# Minibinder design against a Jiangella YbjN domain-containing protein

The starting design is an 84-residue minibinder that lays its third strand alongside a strand of the target, a YbjN domain-containing protein from Jiangella.

Starting design: GDDEEVTIFVRINRDPDEDGILTVSIVIRRSTDDIEQTLSFRVRLRPNDDGSFEPVNAPPESPAYRIVRENYPEIADRLREALR

Target: MTPEQQRTLDEIIAVYRRAAPAGWLRIVCRWECELEDDGEPARAMAHVLIVDDGGTLTQVQFPAPDELTFVLSDFHADLARETSSGQLSVDLLIDHDTHDLTLTEESSKMLHGDWQDSRERVHQYLDRHRDELAALAGQ

A model of the two together, with the target as the first chain:
Amino acid sequence: MTPEQQRTLDEIIAVYRRAAPAGWLRIVCRWECELEDDGEPARAMAHVLIVDDGGTLTQVQFPAPDELTFVLSDFHADLARETSSGQLSVDLLIDHDTHDLTLTEESSKMLHGDWQDSRERVHQYLDRHRDELAALAGQ
Amino acid sequence: GDDEEVTIFVRINRDPDEDGILTVSIVIRRSTDDIEQTLSFRVRLRPNDDGSFEPVNAPPESPAYRIVRENYPEIADRLREALR
């Protein structure tokens, strides 16, 4: 990523953190993009947020903040244009002081009606990562 | 089971170009109790005199234009409101 792309990512992350409710521990984001023939992006996303409420971990649905609608599309499309296929998945974990970004050149499953991958990566995140999240919460 | 909630947002990004073609952003949010997913894409549509909208140069296998076709009545209604 270029320095400008990194600054944009940092701004996106800051908006997600500000929108998160009290007690949040981690925001789990999955974004998928395929560039159409005219260069315009088609995108799919899923998000959840992990909350530590008095030592009890819960998971809530967490849609992207509205103010990011075009910023996310432009950012993701710019990254996808750097791939040979125009197809790019983003897995992003946002913690309070750090983040973990993974970029994978692959076709979107969500855009083509296959929701099982996003269910496993995002909607089942707490069930699949409970021990890691408990350690993160200091339990 | 639970009903799936589907919410569709439409925005016209630019006034029609010299050929009368709109560039439209569409966001479709699908949610149940345990799953929320968002689709976001841009499409090009020509408004016709009868109030309908037709895709411009849509590839047959495009997921964006397939989704427009599958949700056309509601998308068209929102576009007509936006053009008032």

Binder T38 and S40 form backbone hydrogen bonds with target M45 and R43. At one end of this pairing, binder R42 makes a salt bridge with target E40; at the other, a binder loop meets target Q61 and H123. Binder R11 and S25 rest against target F70, and the start of the binder helix reaches target L111 and H112.

All structures and outcomes here are computed predictions, not measurements. Each round makes substitutions in the best design so far, called the reference, and is compared with it.

## The ends of the paired strand

Round 1 evaluates R42A/A64V, which neither helps nor hurts predicted binding. Binder A42 gives up the salt bridge to target E40 but still packs there and gains a backbone hydrogen bond with target P41. In the binder helix, V64 fits more closely against target E36. The gains may offset the loss, and the starting design remains the reference.

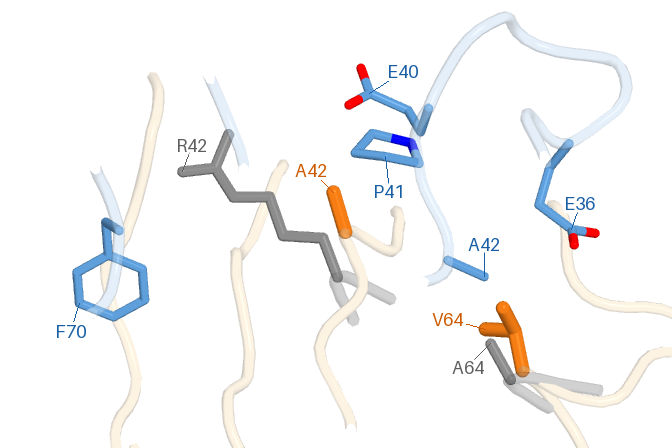
R42A/A64V near target E36, E40, P41, A42 and F70, with old side chains gray, new ones orange and target residues blue. Each close-up shows one of several predicted models, with close polar atoms joined by dashes; the discussion ignores those that don't recur across predictions.

With I35E/R42Q included in round 2, the binder is predicted to outbind the reference. In the binder loop, I35 lies against target H123; E35 keeps that contact, adds a salt bridge to target R119 and hydrogen-bonds through its backbone to target Q61. Binder Q42 touches target E40 without a salt bridge. The new charge pair is a plausible source of the gain, though neither substitution is tested alone. Both carry forward.

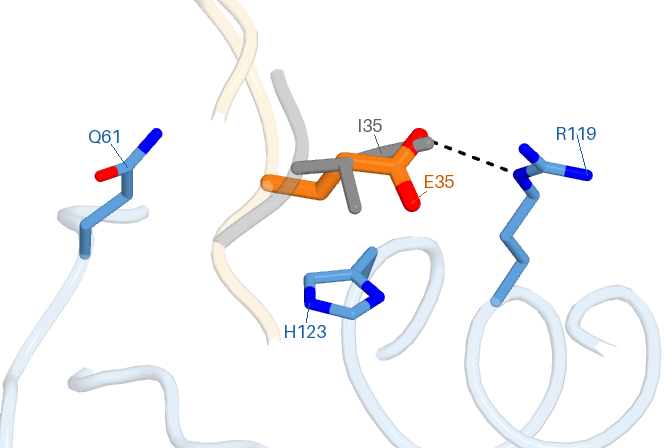
I35E beside target Q61, R119 and H123.

Round 3 introduces S31M/Q42T; relative to the reference, predicted binding improves. Binder S31 has no stable partner, whereas the longer, nonpolar M31 reaches target Q61 and P63. Binder T42, a β-branched residue well suited to strands, stays against target E40 and adds a backbone hydrogen bond with target P41. Binder F9 also settles onto target D66, T69 and F70. Either substitution could be responsible, and both join the reference.

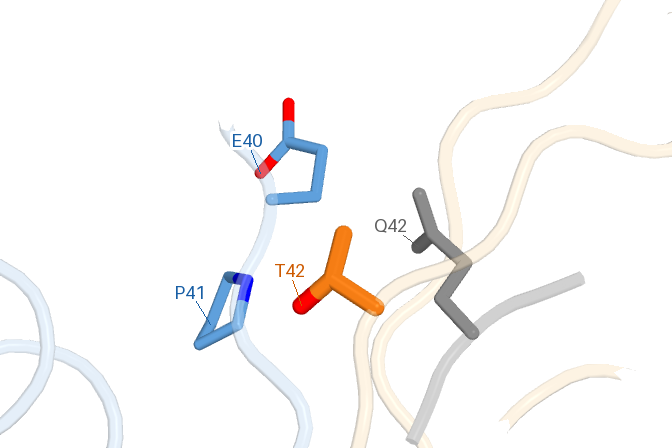
Q42T with target E40 and P41.

In round 4, D33E/R44N is expected to leave binding as is. Binder residue 33 bonds to target Q61 through its backbone, which glutamate preserves. Binder N44 loses the arginine's salt bridges to target D38 and E40 and only grazes D38, suggesting that those bridges contribute little. The pair is not kept.

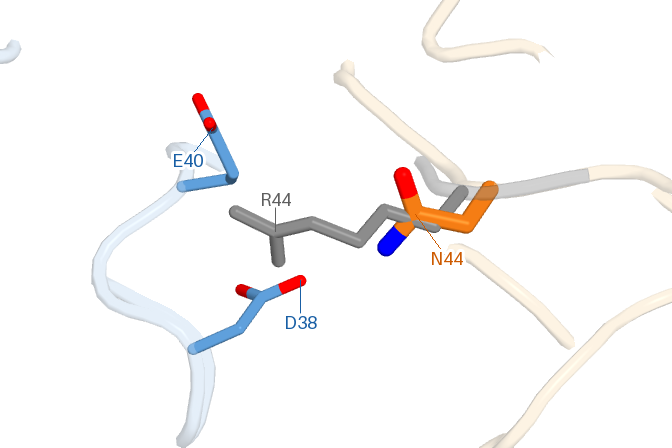
R44N near target D38 and E40.

## The strand pairing and its flanks

Round 5 evaluates L39F/S40W, which hurts predicted binding. Binder F39 keeps target A44 and W115 as neighbors and adds L111. Binder W40 retains the backbone pairing with target R43 but trades serine's additional hydrogen bond for packing against target P41, T69, F70 and S73. Meanwhile binder F9 loses its hold on the target helix, so the added bulk may displace useful packing. The reference stands.

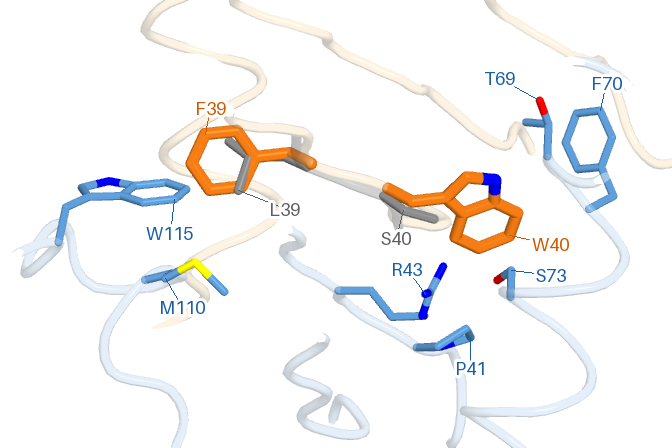
L39F/S40W among target P41, R43, T69, F70, S73, M110 and W115.

With F9Q/S40T/R44S in round 6, the binder is predicted to fall far short of the reference. Binder Q9 only brushes the target helix where the phenyl ring covered D66, T69 and F70. Binder T40 keeps just the backbone bond to target R43, and binder S44 has no lasting contact. The salt bridge from binder R11 to target D74 also disappears. Lost aromatic packing is a likely contributor, though it is not isolated, and all three substitutions are dropped.

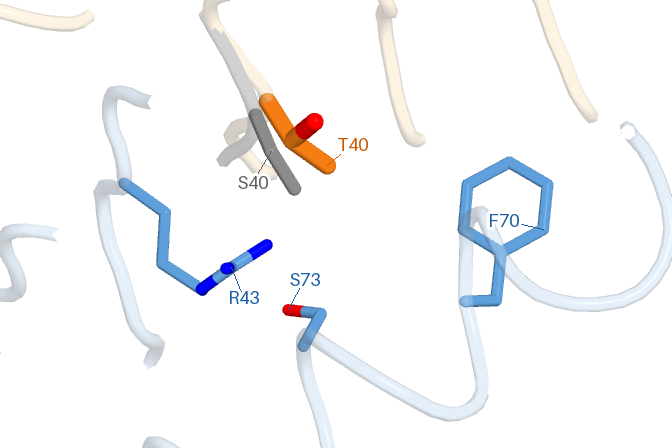
S40T beside target R43, F70 and S73.

Round 7 introduces D33E/R44F/P59K; predicted binding persists essentially unchanged. Binder E33 holds the backbone bond to target Q61, while binder F44 lies against target D38 and E40 without the former salt bridges. Binder K59 forms a new one with target D37, where proline had no partner. An added charge pair need not bring a net gain, and the reference stays.

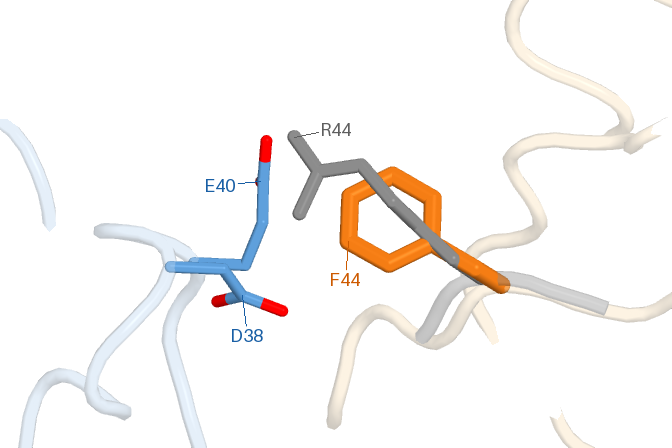
R44F with target D38 and E40.

## The patch around target H47, R119 and H123

In round 8, E36D/R44F is expected to weaken binding. Binder E36 packs against target A46 and P63 and hydrogen-bonds to both the side chain and backbone of target H47. Aspartate, one carbon shorter, loses the A46 contact and the bond to that backbone. Binder F44 behaves as in round 7, where it is tolerated, so the shorter reach at position 36 is the likelier cause. Neither is kept.

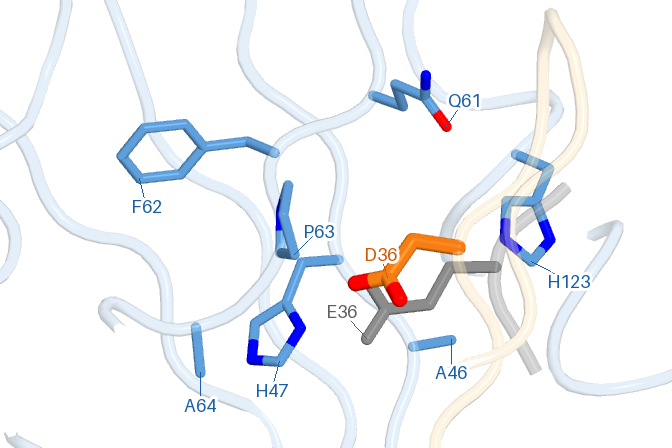
E36D among target A46, H47, Q61, P63 and H123.

Round 9 evaluates E36S/Q37N/L39R, which hurts computed binding. Binder S36 contacts target Q61 but gives up A46, H47 and P63. Binder N37 exchanges packing on target W115 for a hydrogen bond to H123, and binder R39 only skims target A44 and W115, nonpolar residues that probably suit leucine better. Any of these losses could matter, and the set is discarded.

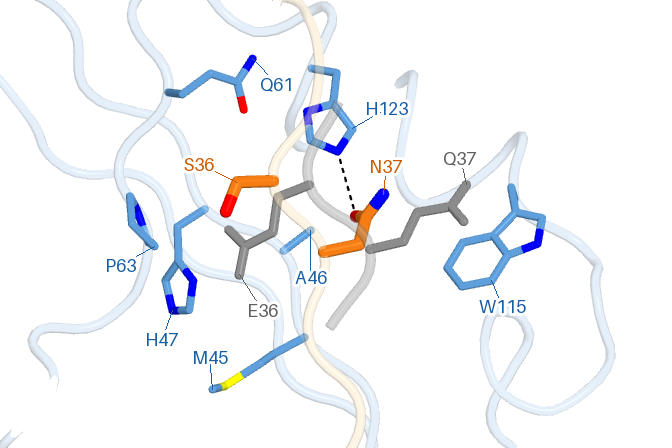
E36S/Q37N near target A46, H47, Q61, P63, W115 and H123.

With E35R/Q37M/R44L in round 10, the binder is predicted to underperform the reference. Binder R35 puts a positive charge beside target R119, replacing a salt bridge with probable repulsion. Binder M37 still lies against target W115, and binder L44 makes no stable contact. Since rounds 4 and 7 tolerate the loss of binder R44, the charge reversal is the leading explanation. Nothing carries forward.

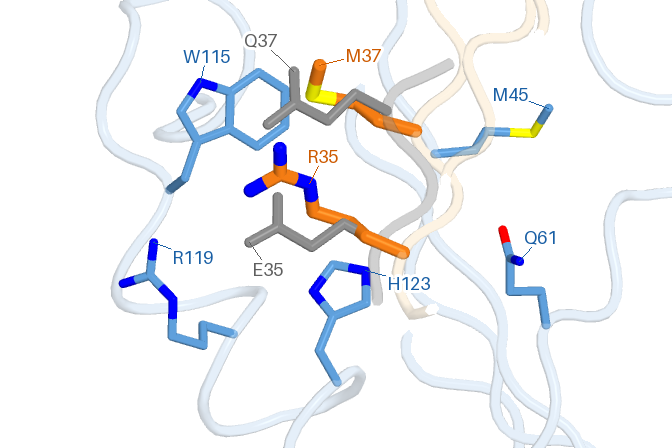
E35R/Q37M with target M45, Q61, W115, R119 and H123.

## The binder sheet and the target helix

Round 11 introduces S25L/F41P/L79I; relative to the reference, predicted binding improves. Binder L25 offers more nonpolar surface than serine and covers target S73 as well as F70. Binder P41 has less contact with target A42 than phenylalanine does, and binder residue 79 remains off the interface. Elsewhere, binder A64 gains packing and a backbone hydrogen bond with target E36. The leucine or a small shift in seating may explain the gain, and all three substitutions enter the reference.

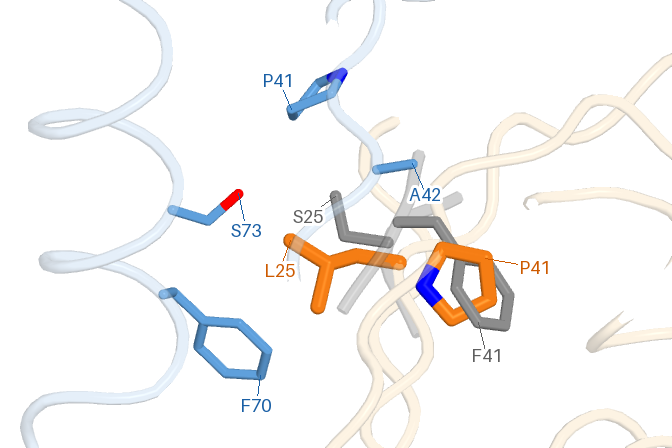
S25L/F41P beside target P41, A42, F70 and S73.

In round 12, R11Y/V27E is expected to weaken binding. Binder Y11 touches target T69 as well as F70, but binder E27 loses valine's packing on T69 and sits only loosely by it and target M45. Binder R29 and M31 both leave target P63. A carboxylate may be a poor match for this partly nonpolar surface, and the reference holds.

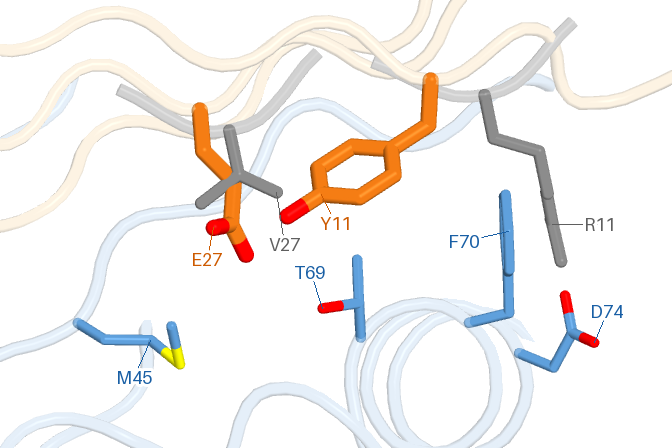
R11Y/V27E near target M45, T69, F70 and D74.

Round 13 evaluates E35H/S40W/T42L, which severely hurts predicted binding. Binder H35 loses the salt bridge to target R119. Binder L42 keeps the backbone pairing with target P41 but lacks threonine's extra hydrogen bond and packing there. Binder W40 presses against target M45, A64, T69 and L72, while binder V27, R29 and M31 each lose a contact. As in round 5, tryptophan may crowd its neighbors, though its share of the loss is unknown. None is retained.

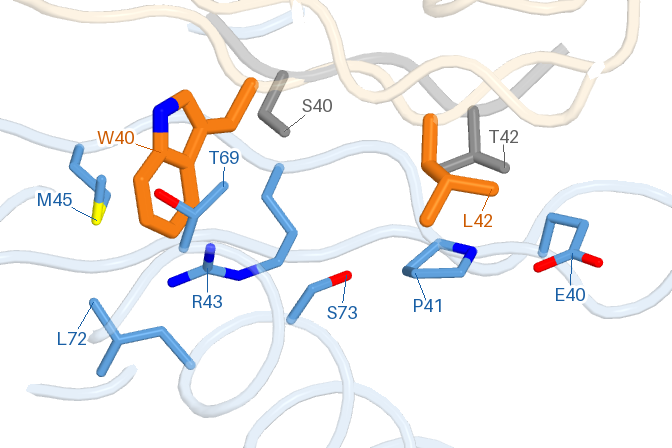
S40W/T42L among target E40, P41, R43, M45, T69, L72 and S73.

## Around target Q61, P63 and L111

With T23V/D33A/I67L in round 14, the binder is predicted to track the reference closely. Binder V23 and L67, like the residues they replace, make only glancing contact with target E40 and L111, respectively. Binder A33 loses the backbone hydrogen bond to target Q61, which suggests that this bond is dispensable. The reference is unchanged.

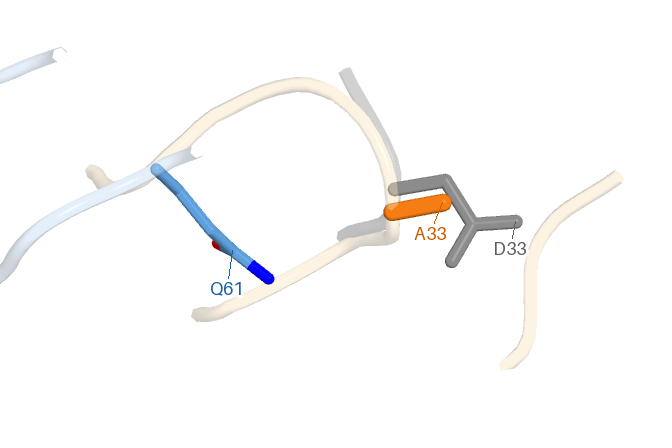
D33A beside target Q61.

Round 15 introduces F9Y/V27S/E36M; relative to the reference, modelled binding deteriorates. Binder Y9 and S27 lose touch with target D66 and T69, respectively. Binder M36 packs against target F62 and P63 but cannot reproduce glutamate's hydrogen bonds to target H47. This agrees with rounds 8 and 9, although the lost helix contacts could matter as much. The set is dropped.

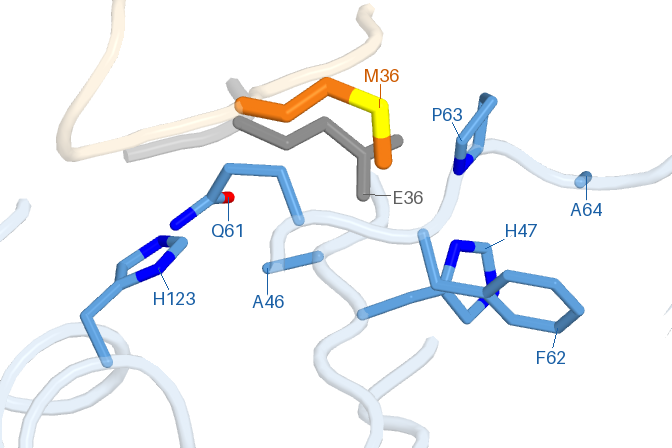
E36M with target A46, H47, Q61, F62, P63 and H123.

In round 16, R29H/S62H is expected to weaken binding. Binder R29 lies along target P63, hydrogen-bonds to the backbone of target A64 and forms a salt bridge with target D66; the shorter, mostly neutral histidine does none of this. Binder H62 swaps a hydrogen bond to target E36 for packing on L111. Both sites lose polar contacts, so either may account for the decline, and neither substitution is kept.

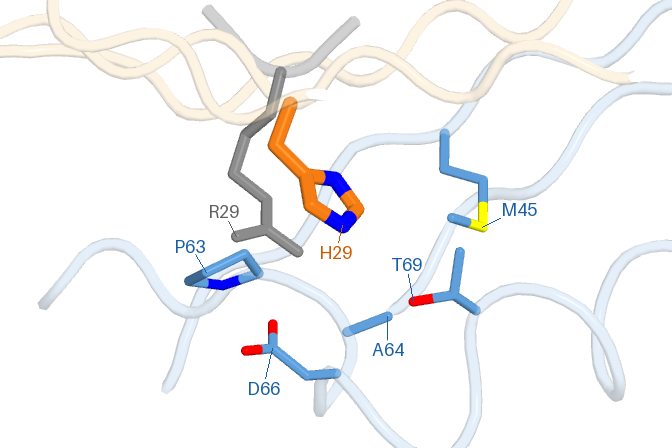
R29H near target M45, P63, A64, D66 and T69.

## The whole interface

The best design overall comes from round 11 and differs from the start by S25L/S31M/I35E/F41P/R42T/L79I. Its predicted binding is far better than the starting design's, and its interface is modelled with confidence.

Final design: GDDEEVTIFVRINRDPDEDGILTVLIVIRRMTDDEEQTLSPTVRLRPNDDGSFEPVNAPPESPAYRIVRENYPEIADRIREALR

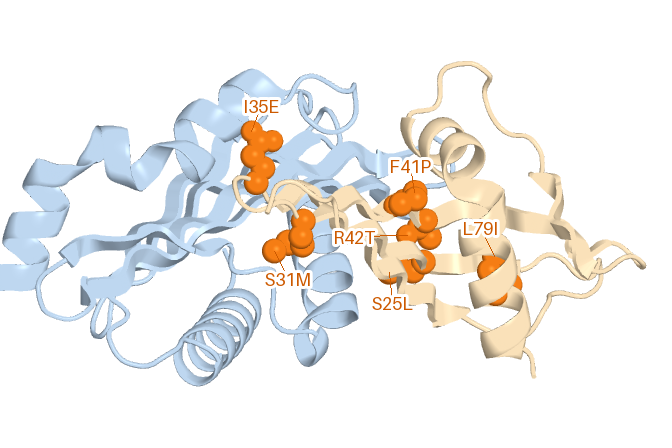
The final complex, with the target pale blue, the binder pale orange and side chains that differ from the start as orange spheres.

The predictions favor a binder strand that pairs through positions 38, 40 and 42 with target M45, R43 and P41, carrying leucine at 39, a small serine at 40 and threonine at 42. Just before it, they favor glutamate at 35 to meet target R119, and glutamate at 36 for its reach and hydrogen bonds to target H47.

Across the binder sheet, they favor nonpolar F9, L25 and V27 against the target helix, M31 against target Q61 and P63, and the long, positive R29 by target D66. Binder positions 33 and 44 appear more tolerant. Because the substitutions come in groups, these preferences are inferences, as are the things to avoid in the binder: tryptophan at 40, positive charge at 35 or 39, a shorter or nonpolar side chain at 36, and polar replacements at 9 or 27.